The target was deoxyribose-phosphate aldolase from an unclassified Aminobacterium.

Target sequence: MFFSAVVGFPLGYTSIAIKCYEIDMYKNLDNALSDLDVVININNVKSGNWNEVDQEMSELCKSAKGKILKLIIETPLLSYEEIEQVCRIALNHKGIHFIKTSTGFCGKDTTLQEVEVIAKTINGEKGIKVSGGVRNLAQIQAFIDVGATIFGSSSGISIIEEARKR

Starting minibinder: MRVADEPPLPPDVEVEEVAYALADGFRDFGYNVRIYFDRDGSALLKARRGSITLYIFVSRENGASIRVRR

Modelled complex:
């Protein structure tokens, strides 16, 4: 059975070295680990420190080599311009396989416009995992229409279960 | 270590119940849906509408997840 682990979760503010150490530790603990969901340093994004953003992505890709890397960018905390720039930088890193919208812990829901900005920027070069605030089938369909490629179990199933169990 | 997998299904909810509920829900959105139950108790739903195909995986351990193919 293959599974995923989170790194720098949920706040993302630990150093690159600590995130890379965490990745190396997980890779050594269990050979069933397939995916790493890593929270980017949001402070660097908000401050416009793009060289630091690029350096972090580069180092995460090196440490995550051999695994599927999903980069959590916390879209609800970012402006559309910040989302676009983070995604544009991510395109230079083939070792990033997915952009994941949110940790689910930032207190705001992912919006359709945020996903649309990701989809336009990455233009099919990476997958998009939508998390944080997906509550019903209509929302899932709307996210699919703007380019989402993966939804996790808590996003849609709990809403459908609740509606069907009444 | 924290696992990124989705939470398991609640104890009072069965994989079959979730699979049928999801199938009904996506059929209401115009999808043609087929359900495949595996010997390990999991389910796969394949939902098609136009050029879009959804692969929906349901298991006790990992809940339900959706992958989109165009």
């Amino acid at each position: 059975m293959f599974f995923s682990a989170v790194v720098g979760f949920p706040l993302g503010y630990t150093s690159i070295a600590i995130k890379c150490y965490e990745i190396d530790m997980y890779k050594n603990l269990d050979n069933a680990l397939s995916d790493l969901d890593v929270v980017i340093n949001i402070n660097n994004v908000k401050s416009g420190n793009w060289n630091e953003v690029d350096q972090e992505m580069s180092e995460l890709c090196k440490s995550a080599k051999g695994k599927i890397l999903k980069l959590i960018i916390e879209t609800p905390l970012l402006s559309y311009e910040e989302i676009e720039q983070v995604c544009r930088i991510a395109l230079n890193h083939k070792g990033i396989h997915f952009i994941k919208t949110s940790t689910g812990f930032c207190g705001k829901d992912t919006t359709l416009q945020e996903v649309e900005v990701i989809a336009k920027t990455i233009n099919g070069e990476k997958g998009i995992k939508v998390s944080g605030g997906v509550r019903n089938l209509a929302q899932i369909q709307a996210f699919i229409d703007v380019g989402a490629t993966i939804f996790g179990s808590s996003s849609g199933i709990s809403i459908i279960e609740e509606a069907r169990k009444r | 270590m924290r696992v990124a997998d989705e939470p398991p299904l609640p104890p009072d909810v069965e994989v079959e119940e979730v699979a049928y509920a999801l199938a009904d829900g996506f059929r209401d959105f115009g999808y043609n849906v087929r359900i495949y139950f595996d010997r390990d108790g999991s389910a796969l739903l394949k939902a098609r509408r136009g050029s879009i195909t959804l692969y929906i995986f349901v298991s006790r351990e990992n809940g339900a997840s959706i992958r989109v193919r165009r």

All structures and outcomes here were computed, not measured, so real binding may differ.

The first variant was L22->K/Y31->I/V68->I. In the starting binder, helix residue L22 had no consistent partner, loop residue Y31 hydrogen-bonded to target Q141, and strand residue V68 packed against target I144 while pairing backbones with T149. Predicted affinity was far lower, so the starting design remained the reference. The model could not place the binder reliably, leaving the cause open, though isoleucine cannot make tyrosine's side-chain hydrogen bond.

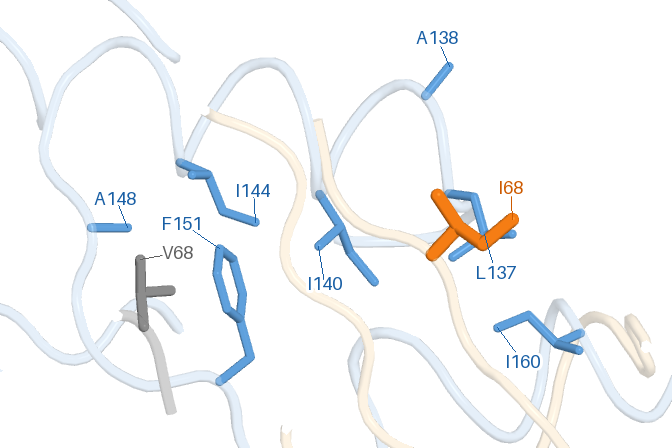
V68->I laid onto the earlier pose, with the old side chain gray, the new one orange and target residues including I140, I144 and F151 blue. In every panel, a dashed line is a polar contact in that particular model; the discussion ignores those that don't recur across predictions.

E6->Q/R49->E/R70->Y changed three charged residues. Loop residue E6 had formed a salt bridge with target K129, strand residue R49 had grazed target Q141 and D145, and terminal R70 had bonded to the backbone of target I144. The set was predicted to be tolerated but was not kept. Q6 lost the bridge, while Y70 spread over target G147, A148 and T149, and binder D5 gained hydrogen bonds to target S153 and S154. Gains and losses may have cancelled.

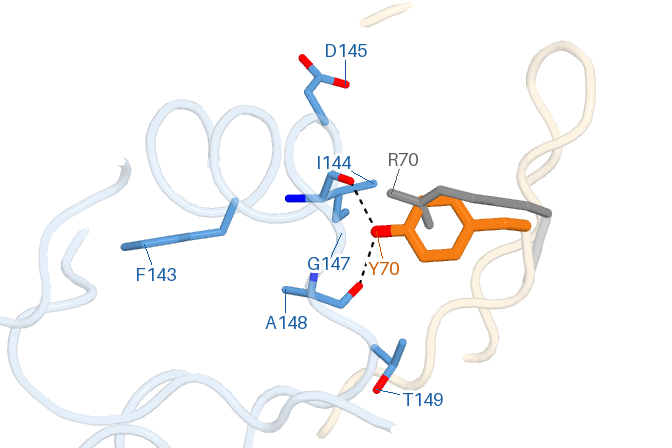
R70->Y beside target I144, G147, A148 and T149.

E6->I put a branched hydrocarbon in place of the same partner of target K129. It ranked worse. I6 rested on target F3, but the salt bridge was gone, as was the backbone bond from binder R2 to target V6. The hydrophobic contact apparently did not make up for them.

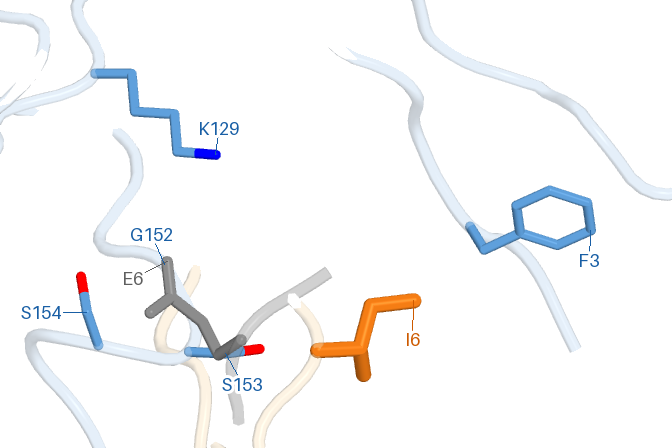
E6->I with target F3, K129 and S153.

L9->G removed a loop side chain that had only brushed target I157. By the model, this variant was less likely to bind. The binder shifted, gaining a salt bridge from its E14 to target R164 but losing backbone bonds to target V6 and S153. Glycine's flexibility may have loosened the loop that positioned the N-terminal segment.

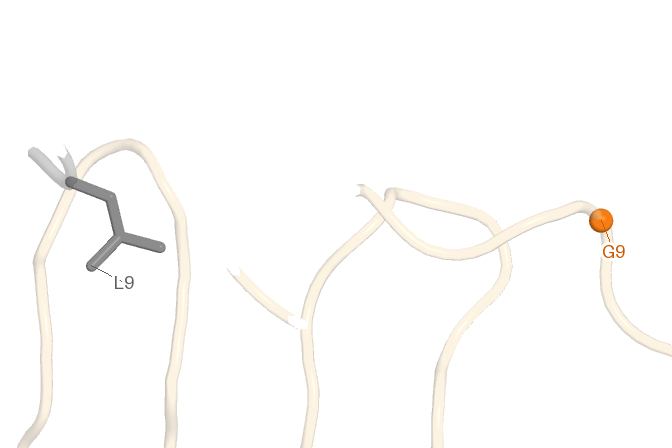
L9->G, with the old binder laid onto the new pose.

A21->K lengthened a helix residue that had no regular contact with the target. Predicted affinity was higher, and this became the reference. K21 lay against target R164, and binder P7 gained packing with target S153 and I157. Since lysine and arginine are both positive, the benefit probably came from the side chain's reach rather than its charge.

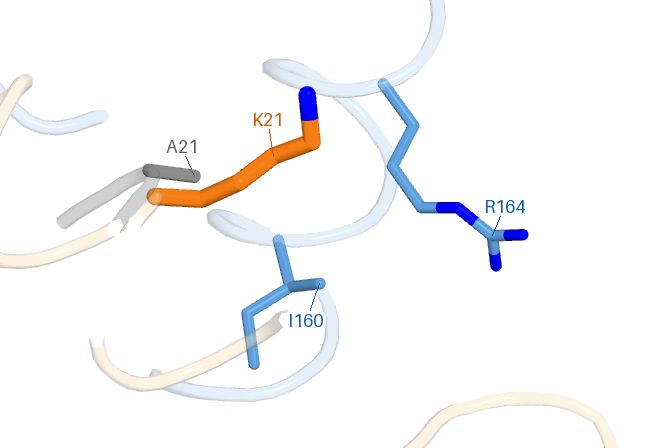
A21->K near target I160 and R164.

Next came A4->K/D5->E/L54->F. In the binder's N-terminal segment, A4 had touched target V6 and D5 had engaged target K129, S153 and S154, while strand residue L54 sat on target I144. The combination was predicted to be severely damaging, and no dependable bound structure emerged. All three replacements were larger, so crowding was plausible, but none could be singled out.

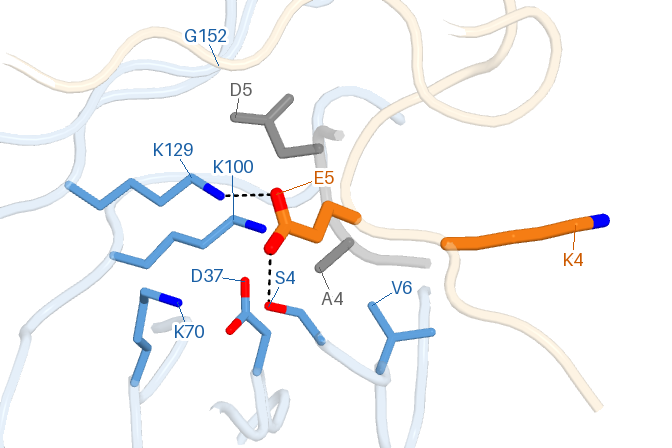
D5->E and A4->K among target V6, D37, K100 and K129.

M1->R/F26->W/F29->L altered the N-terminus, which had skimmed target Y26, and two helix aromatics: F26 had covered target L137 and I140, and F29 target L137, A138 and Q141. The ranking hardly moved, and the reference stayed. W26 kept both partners, L29 kept only target L137, and R1 had no lasting contact. This patch seemed to accept hydrophobic side chains of different sizes.

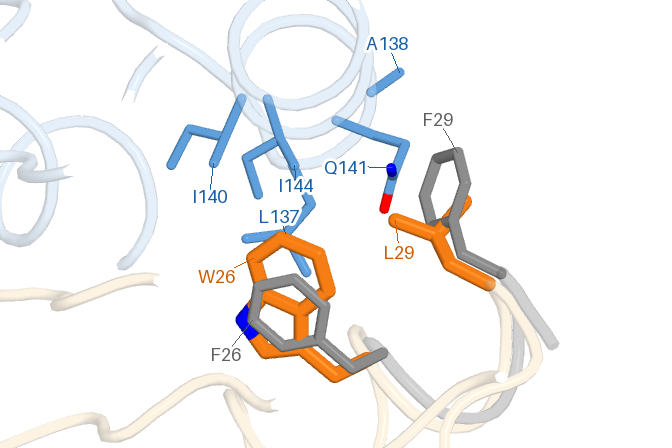
F26->W and F29->L with target L137, I140 and Q141.

R2->E reversed the charge of an N-terminal residue that had lain against target V6 and F9 and hydrogen-bonded to the F9 backbone. The swap was predicted to destabilize the complex. E2 made only a backbone bond with target V6. Glutamate is shorter and its side chain cannot donate to a backbone carbonyl, which likely explained the loss of target F9.

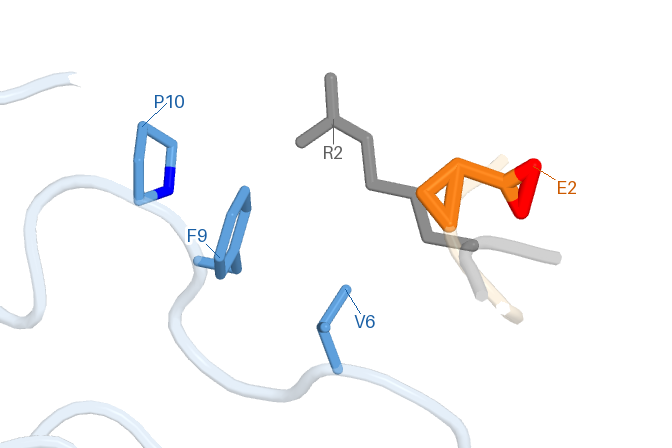
R2->E beside target V6, F9 and P10.

V3->P/F29->L/A64->P combined the earlier helix swap with two prolines. Loop residue V3 had made glancing contact with target V6, and strand residue A64 had bonded through its backbone to target S153 and touched G156. The variant ranked better and became the reference. P3 packed against target S4, V6 and D37, L29 against target L137 and Q141, and P64 against target S153, G156 and I157, without alanine's hydrogen bonds. Binder M1 also gained a backbone bond to target V6. The prolines may have stiffened the chain in a useful shape, though neither was tested alone.

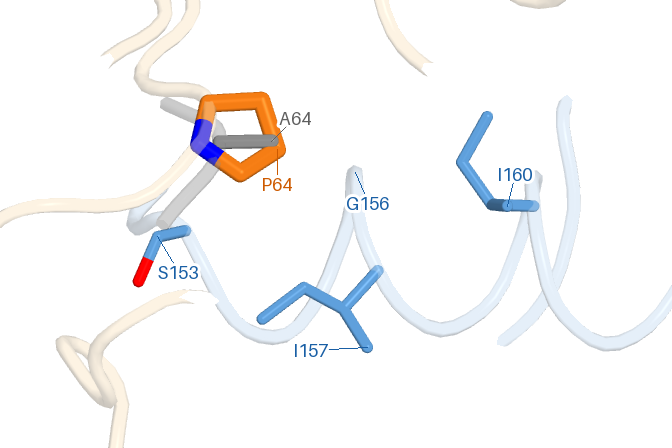
A64->P with target S153, G156, I157 and I160.

In M1->W/P7->S/I52->F, the old M1 had bonded to target V6 and Y26, loop residue P7 had met target S153 and S154, and strand residue I52 had leaned on target I144. Predicted affinity fell sharply. F52 still reached target I144, but W1 lost target V6, S7 lost the packing on target S154, and binder D5 lost bonds to target S131 and S154. That suggested a disturbed N-terminal segment.

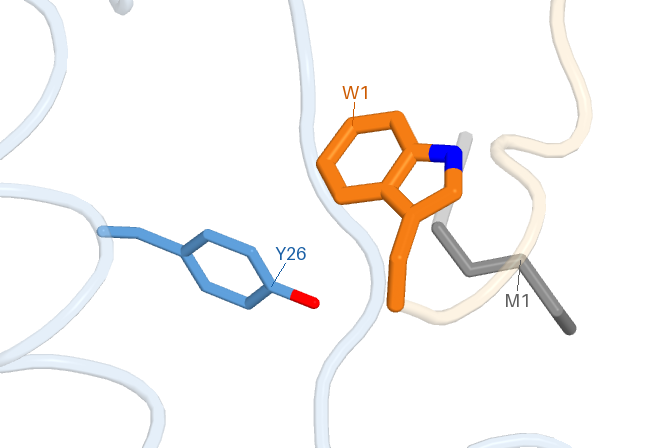
M1->W near target Y26, with the old binder laid onto the new pose.

E6->N/P64->R/I66->L replaced the partner of target K129, the proline against target G156, and a strand isoleucine that had packed with target I140 and F151. The model made this variant far less likely to bind and gave no trustworthy placement. Losing the negative charge or forcing arginine into a tight site could have contributed, but there were no contacts to check.

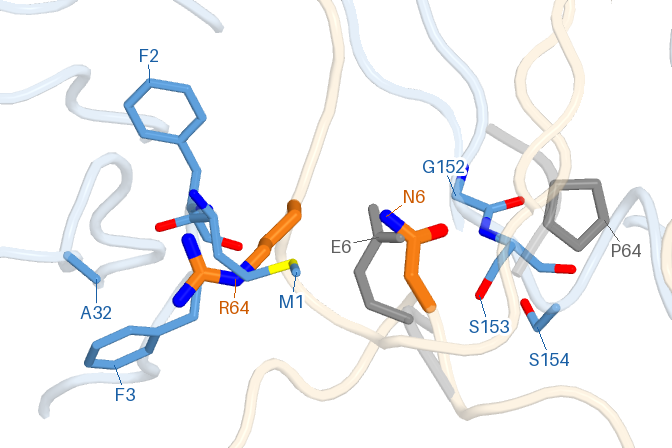
P64->R and E6->N laid onto the earlier pose, with target F3, G152, S153 and S154.

M1->R was then tried alone, at a position whose backbone bonded to target V6 and Y26. Predicted affinity was essentially unchanged, and methionine stayed. R1 preserved both the backbone bond and the packing with target V6, suggesting that another long, flexible side chain could serve.

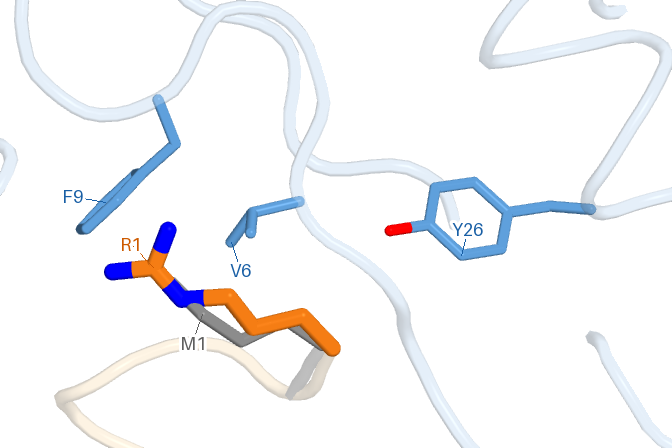
M1->R beside target V6, F9 and Y26.

P10->I exchanged a loop proline that had rested on target I157. It ranked far worse. I10 only skimmed the target helix from I157 to R164, and binder M1 lost its hold on target V6 and Y26. An effect that far along the chain suggested that the proline had helped steer the whole N-terminal segment.

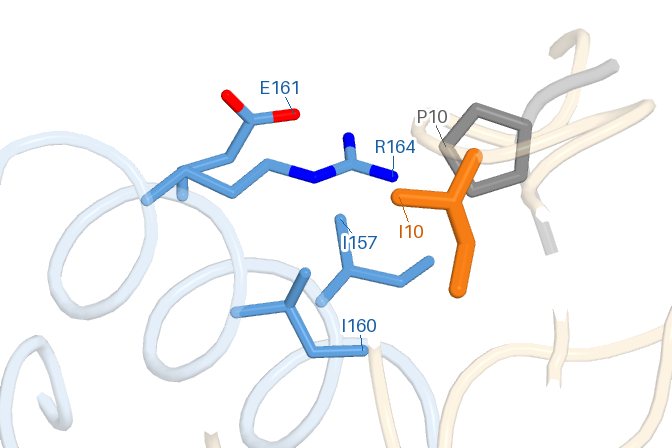
P10->I with target I157, I160, E161 and R164.

V13->P/E17->D/P64->F changed a loop valine lightly touching target I160 and R164, a helix glutamate salt-bridged to target R164, and the proline over target S153, G156 and I157. It was predicted to destabilize the complex greatly. The binder moved: F64 reached target I140, P13 and D17 had no steady partners, and binder M1 lost its contacts. The bulky ring may have displaced the binder, and aspartate may have been too short for the bridge.

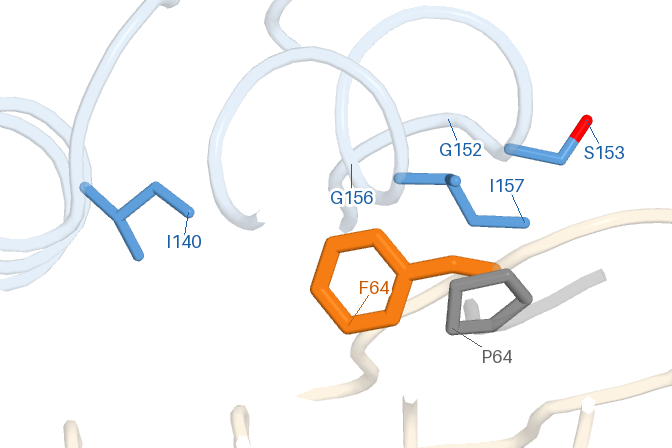
P64->F among target I140, S153, G156 and I157.

For A4->P/E14->S/V18->A, loop residue A4 had touched target F105, loop residue E14 had no stable partner, and helix residue V18 had met target I160. The set was predicted to be advantageous and became the reference. P4 packed against both target F9 and F105, A18 retained target I160, and S14 remained unengaged. Binder K21 traded target I160 for A163 and R164. Proline rings suit aromatic faces, and the smaller alanine may have let the helix settle, but the contributions were not separated.

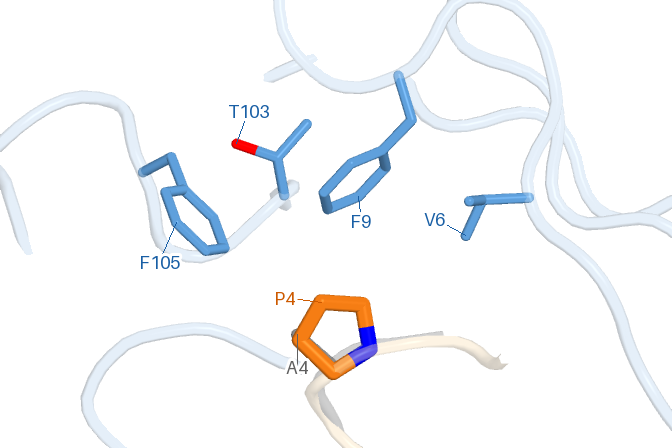
A4->P with target V6, F9, T103 and F105.

D5->L replaced a loop aspartate that had sat near the like-charged target D37, formed salt bridges with target K100 and K129, and hydrogen-bonded to target S131, S153 and S154. Predicted affinity was lower. L5 merely packed against target V6 and D37, and binder M1 let go of target V6. The polar network was probably worth more than relief from the repulsion.

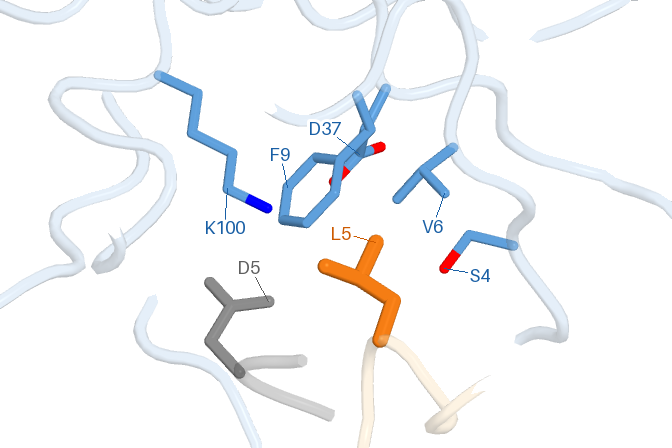
D5->L near target V6, D37 and K100, with the old binder laid onto the new pose.

K21->D/I52->T/P64->A altered the helix contact with target A163 and R164, a strand contact with target I144, and the proline beside target G156. It ranked about level with the reference and was not adopted. D21 formed a salt bridge with target R164, T52 scarcely reached target I144, and A64 regained a backbone bond to target S153 but lost I157. Better charge pairing may have offset thinner packing.

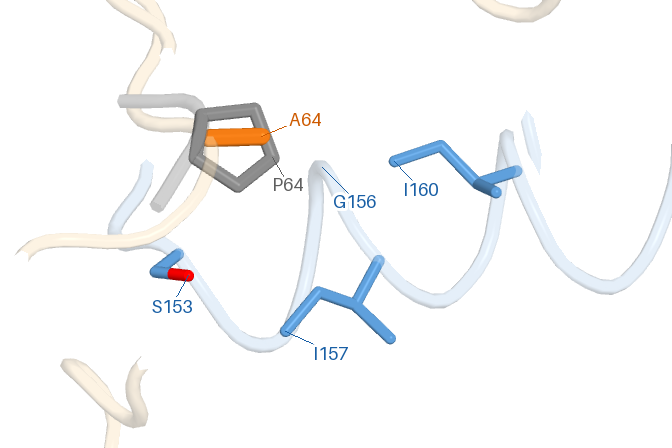
P64->A with target S153, G156, I157 and I160.

The best design overall carried V3->P/A4->P/E14->S/V18->A/A21->K/F29->L/A64->P. It ranked far better than the start and had a confidently predicted interface.

Final sequence: MRPPDEPPLPPDVSVEEAAYKLADGFRDLGYNVRIYFDRDGSALLKARRGSITLYIFVSRENGPSIRVRR

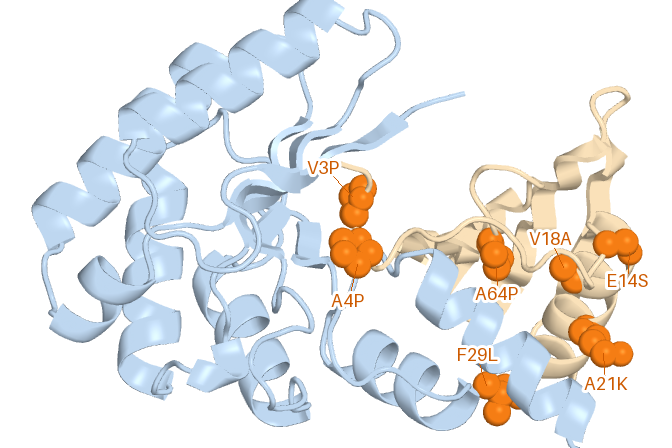
The whole final complex, with the target pale blue, the binder pale orange and side chains that differ from the start as orange spheres.

The predictions favored a stiff N-terminal segment on the binder, with prolines at 3, 4, 7 and 10 and a backbone bond from position 1 to target V6, made by either methionine or arginine. They also favored acidic residues at 5 and 6, with D5 pairing with target K100 and K129, and E6 with K129. Single swaps gave the clearest warnings: hydrophobic residues at 5 or 6, glutamate at 2, glycine at 9 and isoleucine at 10 all lowered predicted affinity.

Elsewhere, the favored binder paired the backbone of its I66 and V68 with target F151 and T149, covered target L137, I140 and I144 with hydrophobic side chains at 26, 29, 52, 54, 66 and 68, and offered Y31 to target Q141. Position 21 seemed to need enough reach to meet target R164, with either charge accepted, alongside the binder's acidic D12 and E17. Against target G156, the predictions favored a compact proline or alanine at 64. Arginine and phenylalanine there appeared only in variants that ranked far worse, so bulk looked best avoided, although other swaps came with both.